# Designing an antibody against a Sporosarcina DinB-like protein

The target is a DinB-like domain-containing protein from Sporosarcina.

Target sequence: MGALQQFSMARGYTLGLVKRVDEQVWDAQPEGFSNTIRWNVGHIYSLTEDLLNRAMNDYPVDKLEWAEFFAPGTSPSTWPSTPPAKEELFAAMKDQGKRISQLTEQQLVHQLSTPISIGKFITMETAEEVLQFLTWHEGMHAGLIDGLLKVNK

Starting antibody Fv, with each chain numbered sequentially: VH: QVQLQQPGAELVKPGASVKMSCKASGYDFTRALLTWVKQRPGQGLEWIGDIYPGPGVTNYNEKFKSKATLTVDTSSSTAYMQLRSLTSEDSAVYYCARNAKGLPGAFWALGYWGQGTSVTVSS VL: DIVLTQSPVSLAVSLGQRATISCRASESDNVDQPNDVYWYQQKPGQAPKLLIYRTSQLLSGIPARFSGSGSRTDFTLTIHPVEADDVATYYCQQNDGDITTFGGGTKLEIK

Predicted starting complex, target first:
Amino acid sequence: MGALQQFSMARGYTLGLVKRVDEQVWDAQPEGFSNTIRWNVGHIYSLTEDLLNRAMNDYPVDKLEWAEFFAPGTSPSTWPSTPPAKEELFAAMKDQGKRISQLTEQQLVHQLSTPISIGKFITMETAEEVLQFLTWHEGMHAGLIDGLLKVNK
Amino acid sequence: QVQLQQPGAELVKPGASVKMSCKASGYDFTRALLTWVKQRPGQGLEWIGDIYPGPGVTNYNEKFKSKATLTVDTSSSTAYMQLRSLTSEDSAVYYCARNAKGLPGAFWALGYWGQGTSVTVSS
Amino acid sequence: DIVLTQSPVSLAVSLGQRATISCRASESDNVDQPNDVYWYQQKPGQAPKLLIYRTSQLLSGIPARFSGSGSRTDFTLTIHPVEADDVATYYCQQNDGDITTFGGGTKLEIK
């Protein structure tokens, strides 16, 4: 079971959650939550684009401007304008999953010229290692989305 | 053209307070992070805190929590920092800076700087 | 808070040669973003000027002779070739998702 299969499983789970979210709960921020469902979905997408673009010169990056809404350090309170719609985010997540599923073994094993470190825990030296981190990262934020869904029932 | 306009100098007495301004232009004042930085003569840069003017959310360096208060007046696009109980240690240049934004990782970058306010605390 | 330690405190480099400035960070527990630093140039009597964001990304309008690299806790600003206009103090900066800190600065002089 490879890194692409694990990522595909995580993205499938996230898309399943997003389908169940009513429009009126997308921007709900219950006490104890730092962000909303919309922000978490955008953050998964934006960090995935950012890190894969850093990891591979030939990554077909899209919607880089969404970093203004969803990059680390942002929140719904920092949004510069109307954020992307639910349907737009869902379509972008599906497209991203498709582009990632088309990555080749050669691209995945390629050594990064500048390794990417996450806290004190890991330093990633290949695109495959970046994808493995992004799979974990998506799972963490998908858990927050699921929690927000349950609290707003 | 993003601009941050600060008064050039303030001369104040020990024990007093000073409130300095940072007037912003060329962007939506409510939608970018504004950071305050201290630099004593011949010394390095020291983060005081930041404020996001729309919601008014502040974050302070623990060292400055009892010294500085950050506020905004969104109607005039002006940020303020008040320093209280001034001592000679507070003599410094104080900068306001706005984040660079629009690209991944730019949120924490201080892309636009005022020219600084020189505060001198003397009897 | 993340402590940034710059070295050397000062250096003198001949015109046309390479200047290398180090920024070492204490360890971070943040897992929601990469470990990145930002580099600033400050000339006497002037406000700091952003050169590099996100460790290696050159800001538009900054000459290509400036470059940044590094990962985890060890980051480097490189100036090659050094020109007379590069006489300044250089600072690294980071944010851990909450708190911003600066390095102590490195003065660059022409030998």

All structures and binding effects here are predicted by computer rather than measured in a laboratory.

## 1. What does glycine do at light-chain position 32?

With the light-chain mutation D to G at position 32, computed binding goes down sharply, and no reliable pose emerges. The original aspartate, in CDR-L1, hydrogen-bonds to three target histidines: H43, H137 and H141. Glycine has no side chain to accept those bonds and makes the loop more flexible, so the mutation probably removes an anchor. The starting design remains the incumbent.

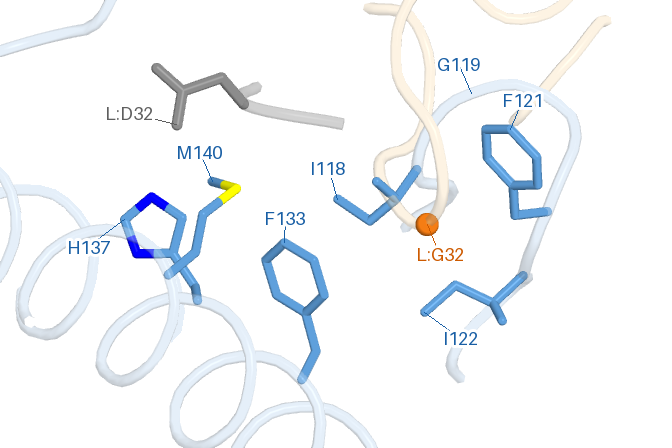
Light-chain D to G at position 32 near target F133, H137 and M140, with the old side chain gray, the new one orange and target residues blue. Only one of the repeated predictions is pictured each time, with dashes for its possible hydrogen bonds; the text follows the consensus of the predictions, so the two can differ.

## 2. What happens when charges change in CDR-L1?

The light-chain mutations E to R at position 27 and P to E at position 34 make a far poorer predicted binder, with no dependable pose. Light-chain E27 originally rests against target K120, which an arginine might repel. Light-chain P34 sits against the target's hydrophobic L51, I116 and I118, a costly place to bury a charge. Either could be responsible, and neither is kept.

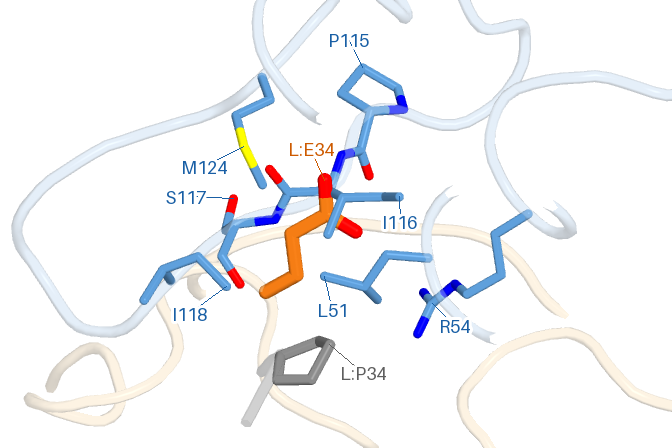
Light-chain P to E at position 34, with target L51, R54, I116 and I118.

## 3. How do four mutations across both chains fare?

This trial combines heavy-chain Y to V at position 52, P to N at position 104 and W to F at position 108 with light-chain E to F at position 27. The predicted effect is strongly negative, and the incumbent stays. The original residues touch target T78, L64, G73 and K120, respectively. Disturbing so many contacts may be too much, but without a trustworthy pose the cause is unresolved.

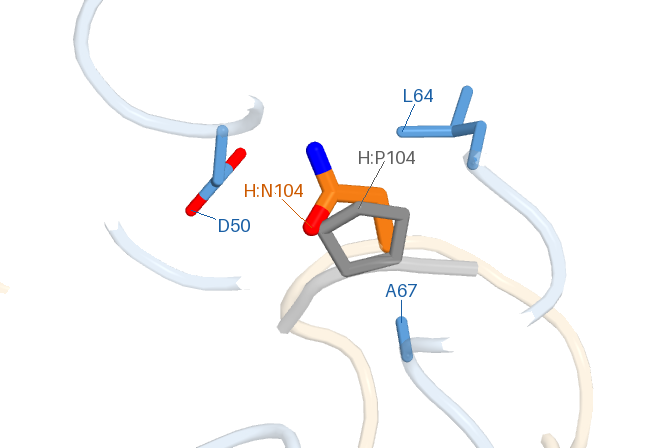
Heavy-chain P to N at position 104, with target D50, L64 and A67.

## 4. What about conservative swaps in CDR-H1 and CDR-H2?

Heavy-chain R to K at position 31 and Y to F at position 52 are together expected to help, giving a new incumbent. The lysine still lies against target P80, but hydrogen-bonds to the backbone of W79, whereas arginine bonded to that of P80. Phenylalanine gives up tyrosine's bond to the target T78 backbone while keeping the ring against that residue. The hydroxyl looks dispensable, although neither mutation can be credited alone.

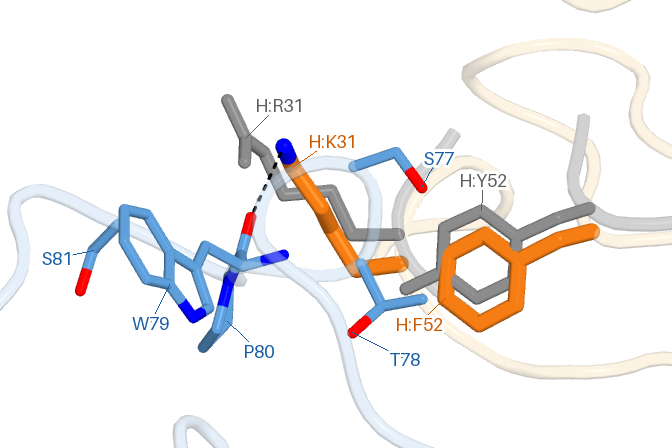
Heavy-chain R to K at position 31 and Y to F at position 52, beside target T78, W79 and P80.

## 5. How do asparagine and aspartate fit?

Computed binding goes down with heavy-chain F to N at position 52 and light-chain S to D at position 28, so both are dropped. Asparagine trades ring packing on target T78 for a hydrogen bond to its backbone. Light-chain residue 28 exchanges a backbone pairing with target K120 for a bond to the G119 backbone.

The pose also shifts: CDR-H3 gains contacts with target V61 and E68, while heavy-chain K31 and P55 lose theirs with S77, W79 and P80. The gains apparently fail to cover the losses.

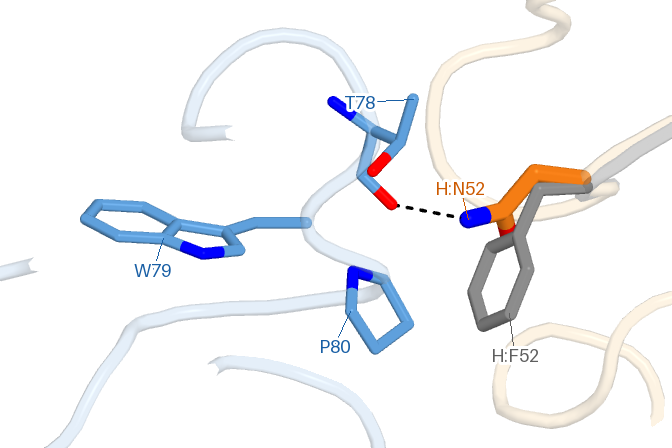
Heavy-chain F to N at position 52, with target T78, W79 and P80.

## 6. Does ring size matter at heavy-chain position 108?

Heavy-chain W to Y at position 108 leaves computed binding about the same. Both rings lie against target G73, whose lack of a side chain lets a flat group approach the backbone. Either aromatic seems adequate, and the incumbent keeps tryptophan.

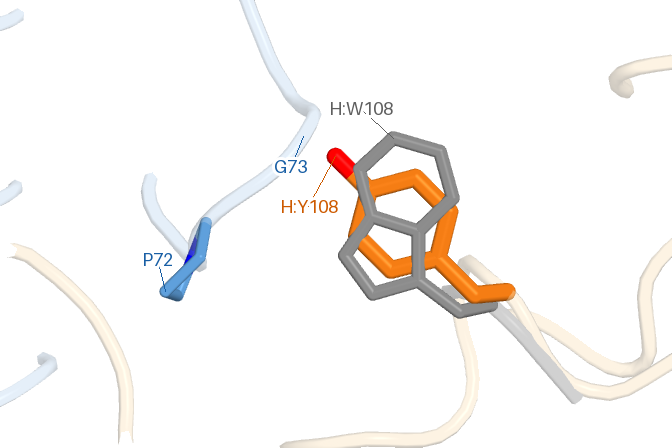
Heavy-chain W to Y at position 108, next to target P72 and G73.

## 7. How does arginine compare with lysine in CDR-H3?

For heavy-chain K to R at position 101, the predicted effect is roughly neutral. Lysine forms a salt bridge with target E68 in the incumbent, and arginine preserves it while adding some packing against the same residue. The two positive side chains appear interchangeable, and lysine stays.

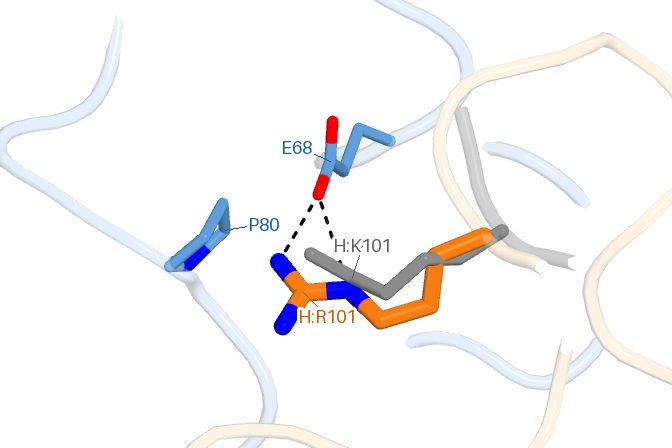
Heavy-chain K to R at position 101, with target E68 and P80.

## 8. What follows from reshaping CDR-L1 and CDR-H2 together?

Heavy-chain F to L at position 52 joins light-chain N to T at position 30, V to L at position 31 and P to G at position 34. The set is expected to hurt badly and is discarded.

In the incumbent, heavy-chain F52 touches target T78. Light-chain N30 pairs with the target G119 backbone, V31 nestles against I118, F121 and W136, and P34 meets I116 and I118. A bulkier leucine and a flexible glycine could spoil that fit, but the variant has no reliable pose to check.

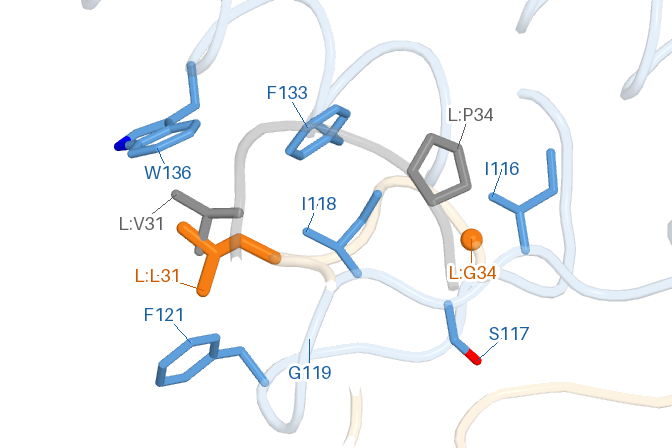
Light-chain V to L at position 31 and P to G at position 34, near target I116, I118, F121 and W136.

## 9. What does proline do at heavy-chain position 101?

Heavy-chain K to P at position 101 gives a better predicted binder, which becomes the incumbent. The salt bridge to target E68 disappears, and proline makes no lasting target contact.

Elsewhere on the heavy chain, the G105 backbone gains a hydrogen bond to target D50, F107 trades target G73 for A67, and P55 moves from target S77 to T78. Heavy-chain K31 loses its bond to target W79. Proline restricts the backbone, so the benefit may come indirectly through the shape of CDR-H3.

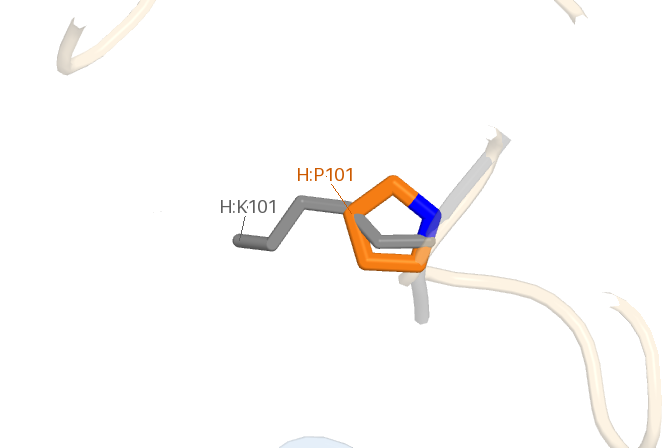
Heavy-chain K to P at position 101, with no target residue close enough to be drawn.

## 10. How does an aromatic fare at light-chain position 29?

Light-chain D to F at position 29 sends computed binding far down, and the incumbent stands. Aspartate forms a salt bridge with target K120, whereas phenylalanine finds no steady partner here. The bond from heavy-chain G105 to target D50 also goes. In this background, the ring seems to offer nothing in return for the lost charge pair.

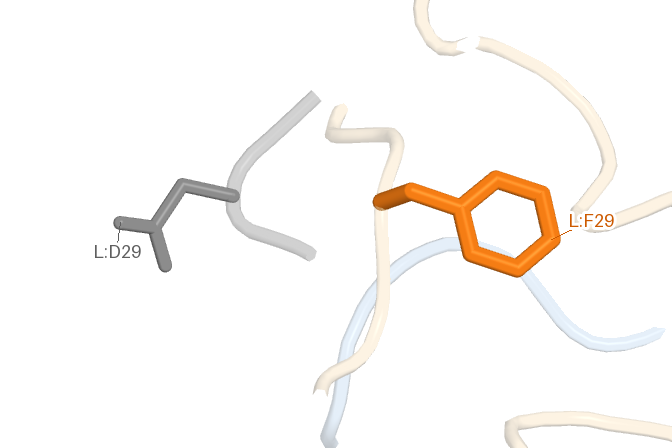
Light-chain D to F at position 29, with no target residue near enough to appear.

## 11. What about a larger ring at heavy-chain position 52?

Computed binding is essentially unchanged by heavy-chain F to W at position 52. Both side chains rest on target T78, and the larger ring picks up no new partner. There seems to be room for extra bulk but no reward for it, so phenylalanine remains.

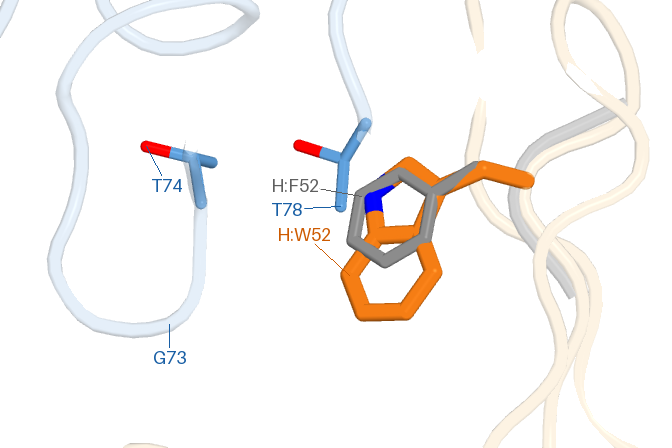
Heavy-chain F to W at position 52, with target G73, T74 and T78.

## 12. How does tyrosine suit heavy-chain position 55?

Heavy-chain P to Y at position 55 is expected to hurt considerably and is not adopted. Proline touches target T78. Tyrosine keeps that contact, reaches S77 and hydrogen-bonds to the W79 backbone. However, heavy-chain G105 loses target D50, and heavy-chain F107 loses target A67 and A71. The local gains in CDR-H2 may come at the price of unseating CDR-H3.

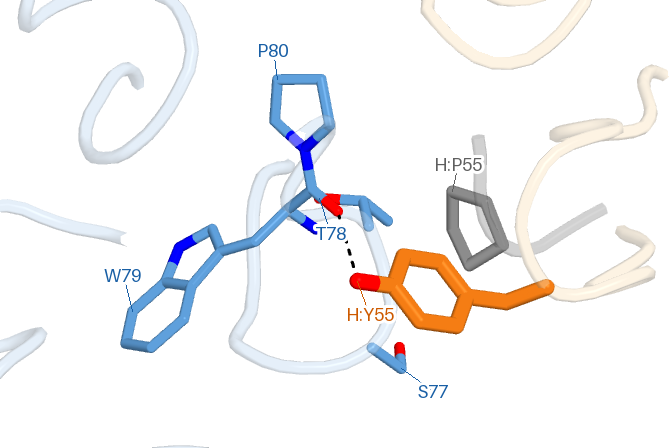
Heavy-chain P to Y at position 55, beside target S77, T78 and W79.

## 13. What do longer side chains do in CDR-L1?

Light-chain V to Y at position 31 and D to E at position 36 produce a much poorer predicted binder, leaving the incumbent in place. Valine contacts target I118, F121, W136 and M140, and tyrosine retains all but I118. Glutamate preserves aspartate's salt bridge to target R54. The heavy chain meanwhile loses contacts with target D50, A67 and T78. An oversized tyrosine is a plausible cause, though the longer acid could contribute.

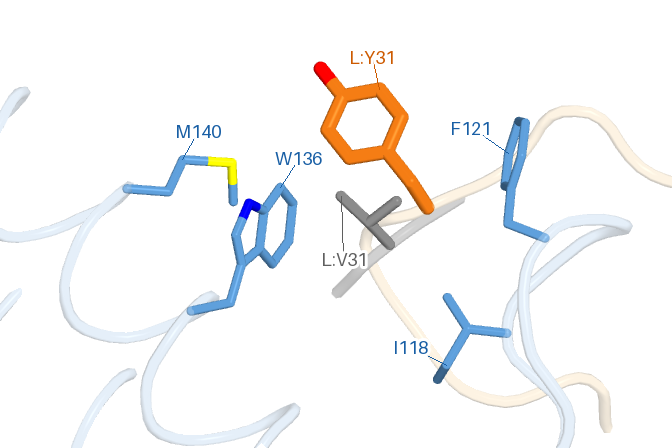
Light-chain V to Y at position 31, with target I118, F121, W136 and M140.

## 14. How does threonine compare at light-chain position 35?

The predicted effect of light-chain N to T at position 35 is negative, so asparagine stays. Both residues pair backbone to backbone with target S117, but only asparagine also presses against S117 and G119 and hydrogen-bonds to the G119 backbone. Light-chain N30 loses its bond to target G119 too. The shorter, branched threonine probably cannot support this network.

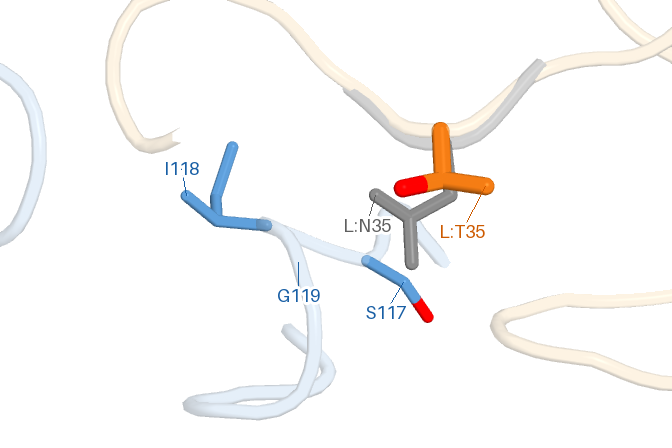
Light-chain N to T at position 35, alongside target S117, I118 and G119.

## 15. What happens when earlier residues meet in a new combination?

Heavy-chain K to R at position 31 and P to K at position 101 come with light-chain D to F at position 29 and D to N at position 98. Computed binding goes up, and all four enter the incumbent.

Heavy-chain R31 keeps the target E68 salt bridge and P80 contact that lysine has by now, but drops a hydrogen bond to S81. Heavy-chain K101 restores a second bridge to target E68. Light-chain F29 replaces the salt bridge to target K120 with packing against it, while light-chain N30 loses its bond to target G119. Light-chain residue 98 has no stable target contact before or after.

No single mutation can claim the gain. Still, the contrast with trial 10, where the same phenylalanine finds no partner, suggests that its effect depends on the surrounding sequence.

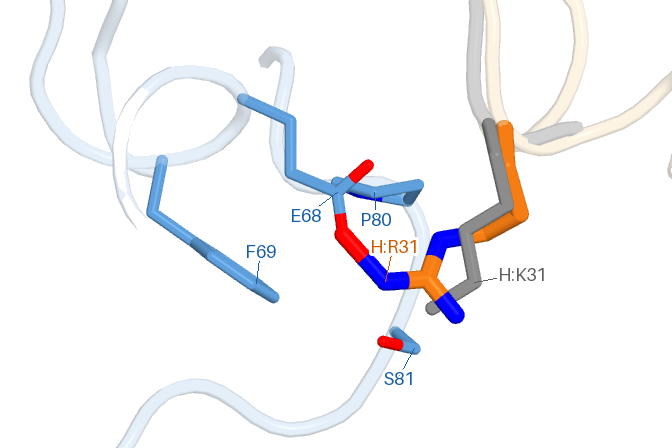
Heavy-chain K to R at position 31, with target E68, F69, P80 and S81.

## 16. What comes of changing CDR-H3 and CDR-L1 at once?

Heavy-chain P to W at position 104 and W to T at position 108 accompany light-chain V to P at position 31 and D to Y at position 32. Computed binding goes down steeply, no credible pose is found, and the set is rejected.

In the incumbent, heavy-chain P104 touches target V61 and L64, while heavy-chain W108 lies on target G73 and bonds to the P72 backbone. Light-chain V31 and D32 hold the target's hydrophobic patch and three histidines. Replacing that aspartate is a likely problem, given trial 1, but any of the four could contribute.

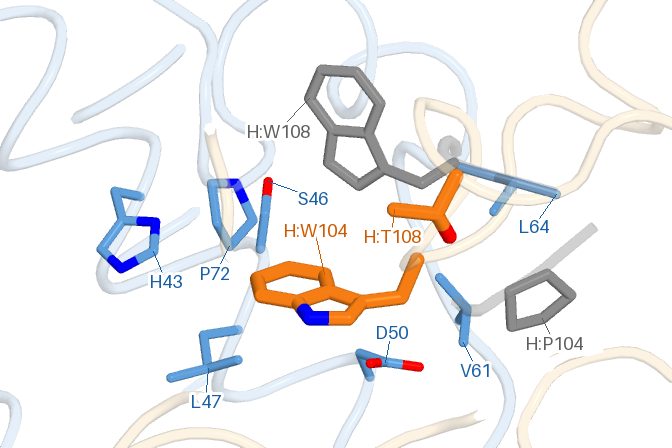
Heavy-chain P to W at position 104 and W to T at position 108, near target D50, V61, L64 and P72.

## What does this target want from a binder?

The best design comes from trial 15 and is a far better predicted binder than the start, with a confidently modelled interface. Its net mutations are heavy-chain Y to F at position 52, and light-chain D to F at position 29 and D to N at position 98.

Final sequence: VH: QVQLQQPGAELVKPGASVKMSCKASGYDFTRALLTWVKQRPGQGLEWIGDIFPGPGVTNYNEKFKSKATLTVDTSSSTAYMQLRSLTSEDSAVYYCARNAKGLPGAFWALGYWGQGTSVTVSS VL: DIVLTQSPVSLAVSLGQRATISCRASESFNVDQPNDVYWYQQKPGQAPKLLIYRTSQLLSGIPARFSGSGSRTDFTLTIHPVEADDVATYYCQQNDGNITTFGGGTKLEIK

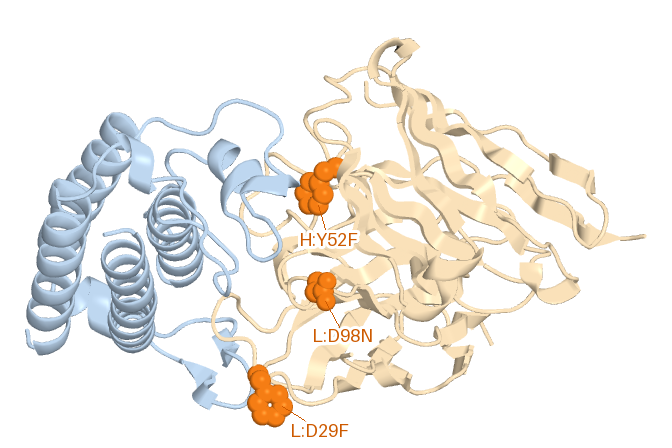
The final complex, with the target pale blue, the binder pale orange and side chains that differ from the start as orange spheres.

On the light chain, the predictions favor preserving the core of CDR-L1: aspartate at 32 for target H43, H137 and H141, and asparagine at 35 for target S117 and G119. Compact, nonpolar V31 and P34 suit the target's hydrophobic surface around I116, I118, F121 and W136, though neither is tested alone. Light-chain D36 supplies a negative charge for target R54.

On the heavy chain, they favor an aromatic at 52 against target T78, proline at 55, and rings at 107 and 108 along the target stretch from A67 to T74. Positive side chains at 31 and 101 pair with target E68, although proline at 101 also does well in one background. Phenylalanine at light-chain 29 likewise depends on context.

The predictions argue against removing light-chain D32, shortening light-chain N35 or putting tyrosine at heavy-chain 55 and, less directly, against bulk at light-chain 31 or charge at light-chain 34. They favor extra local contacts only when the other loops keep their hold on the target.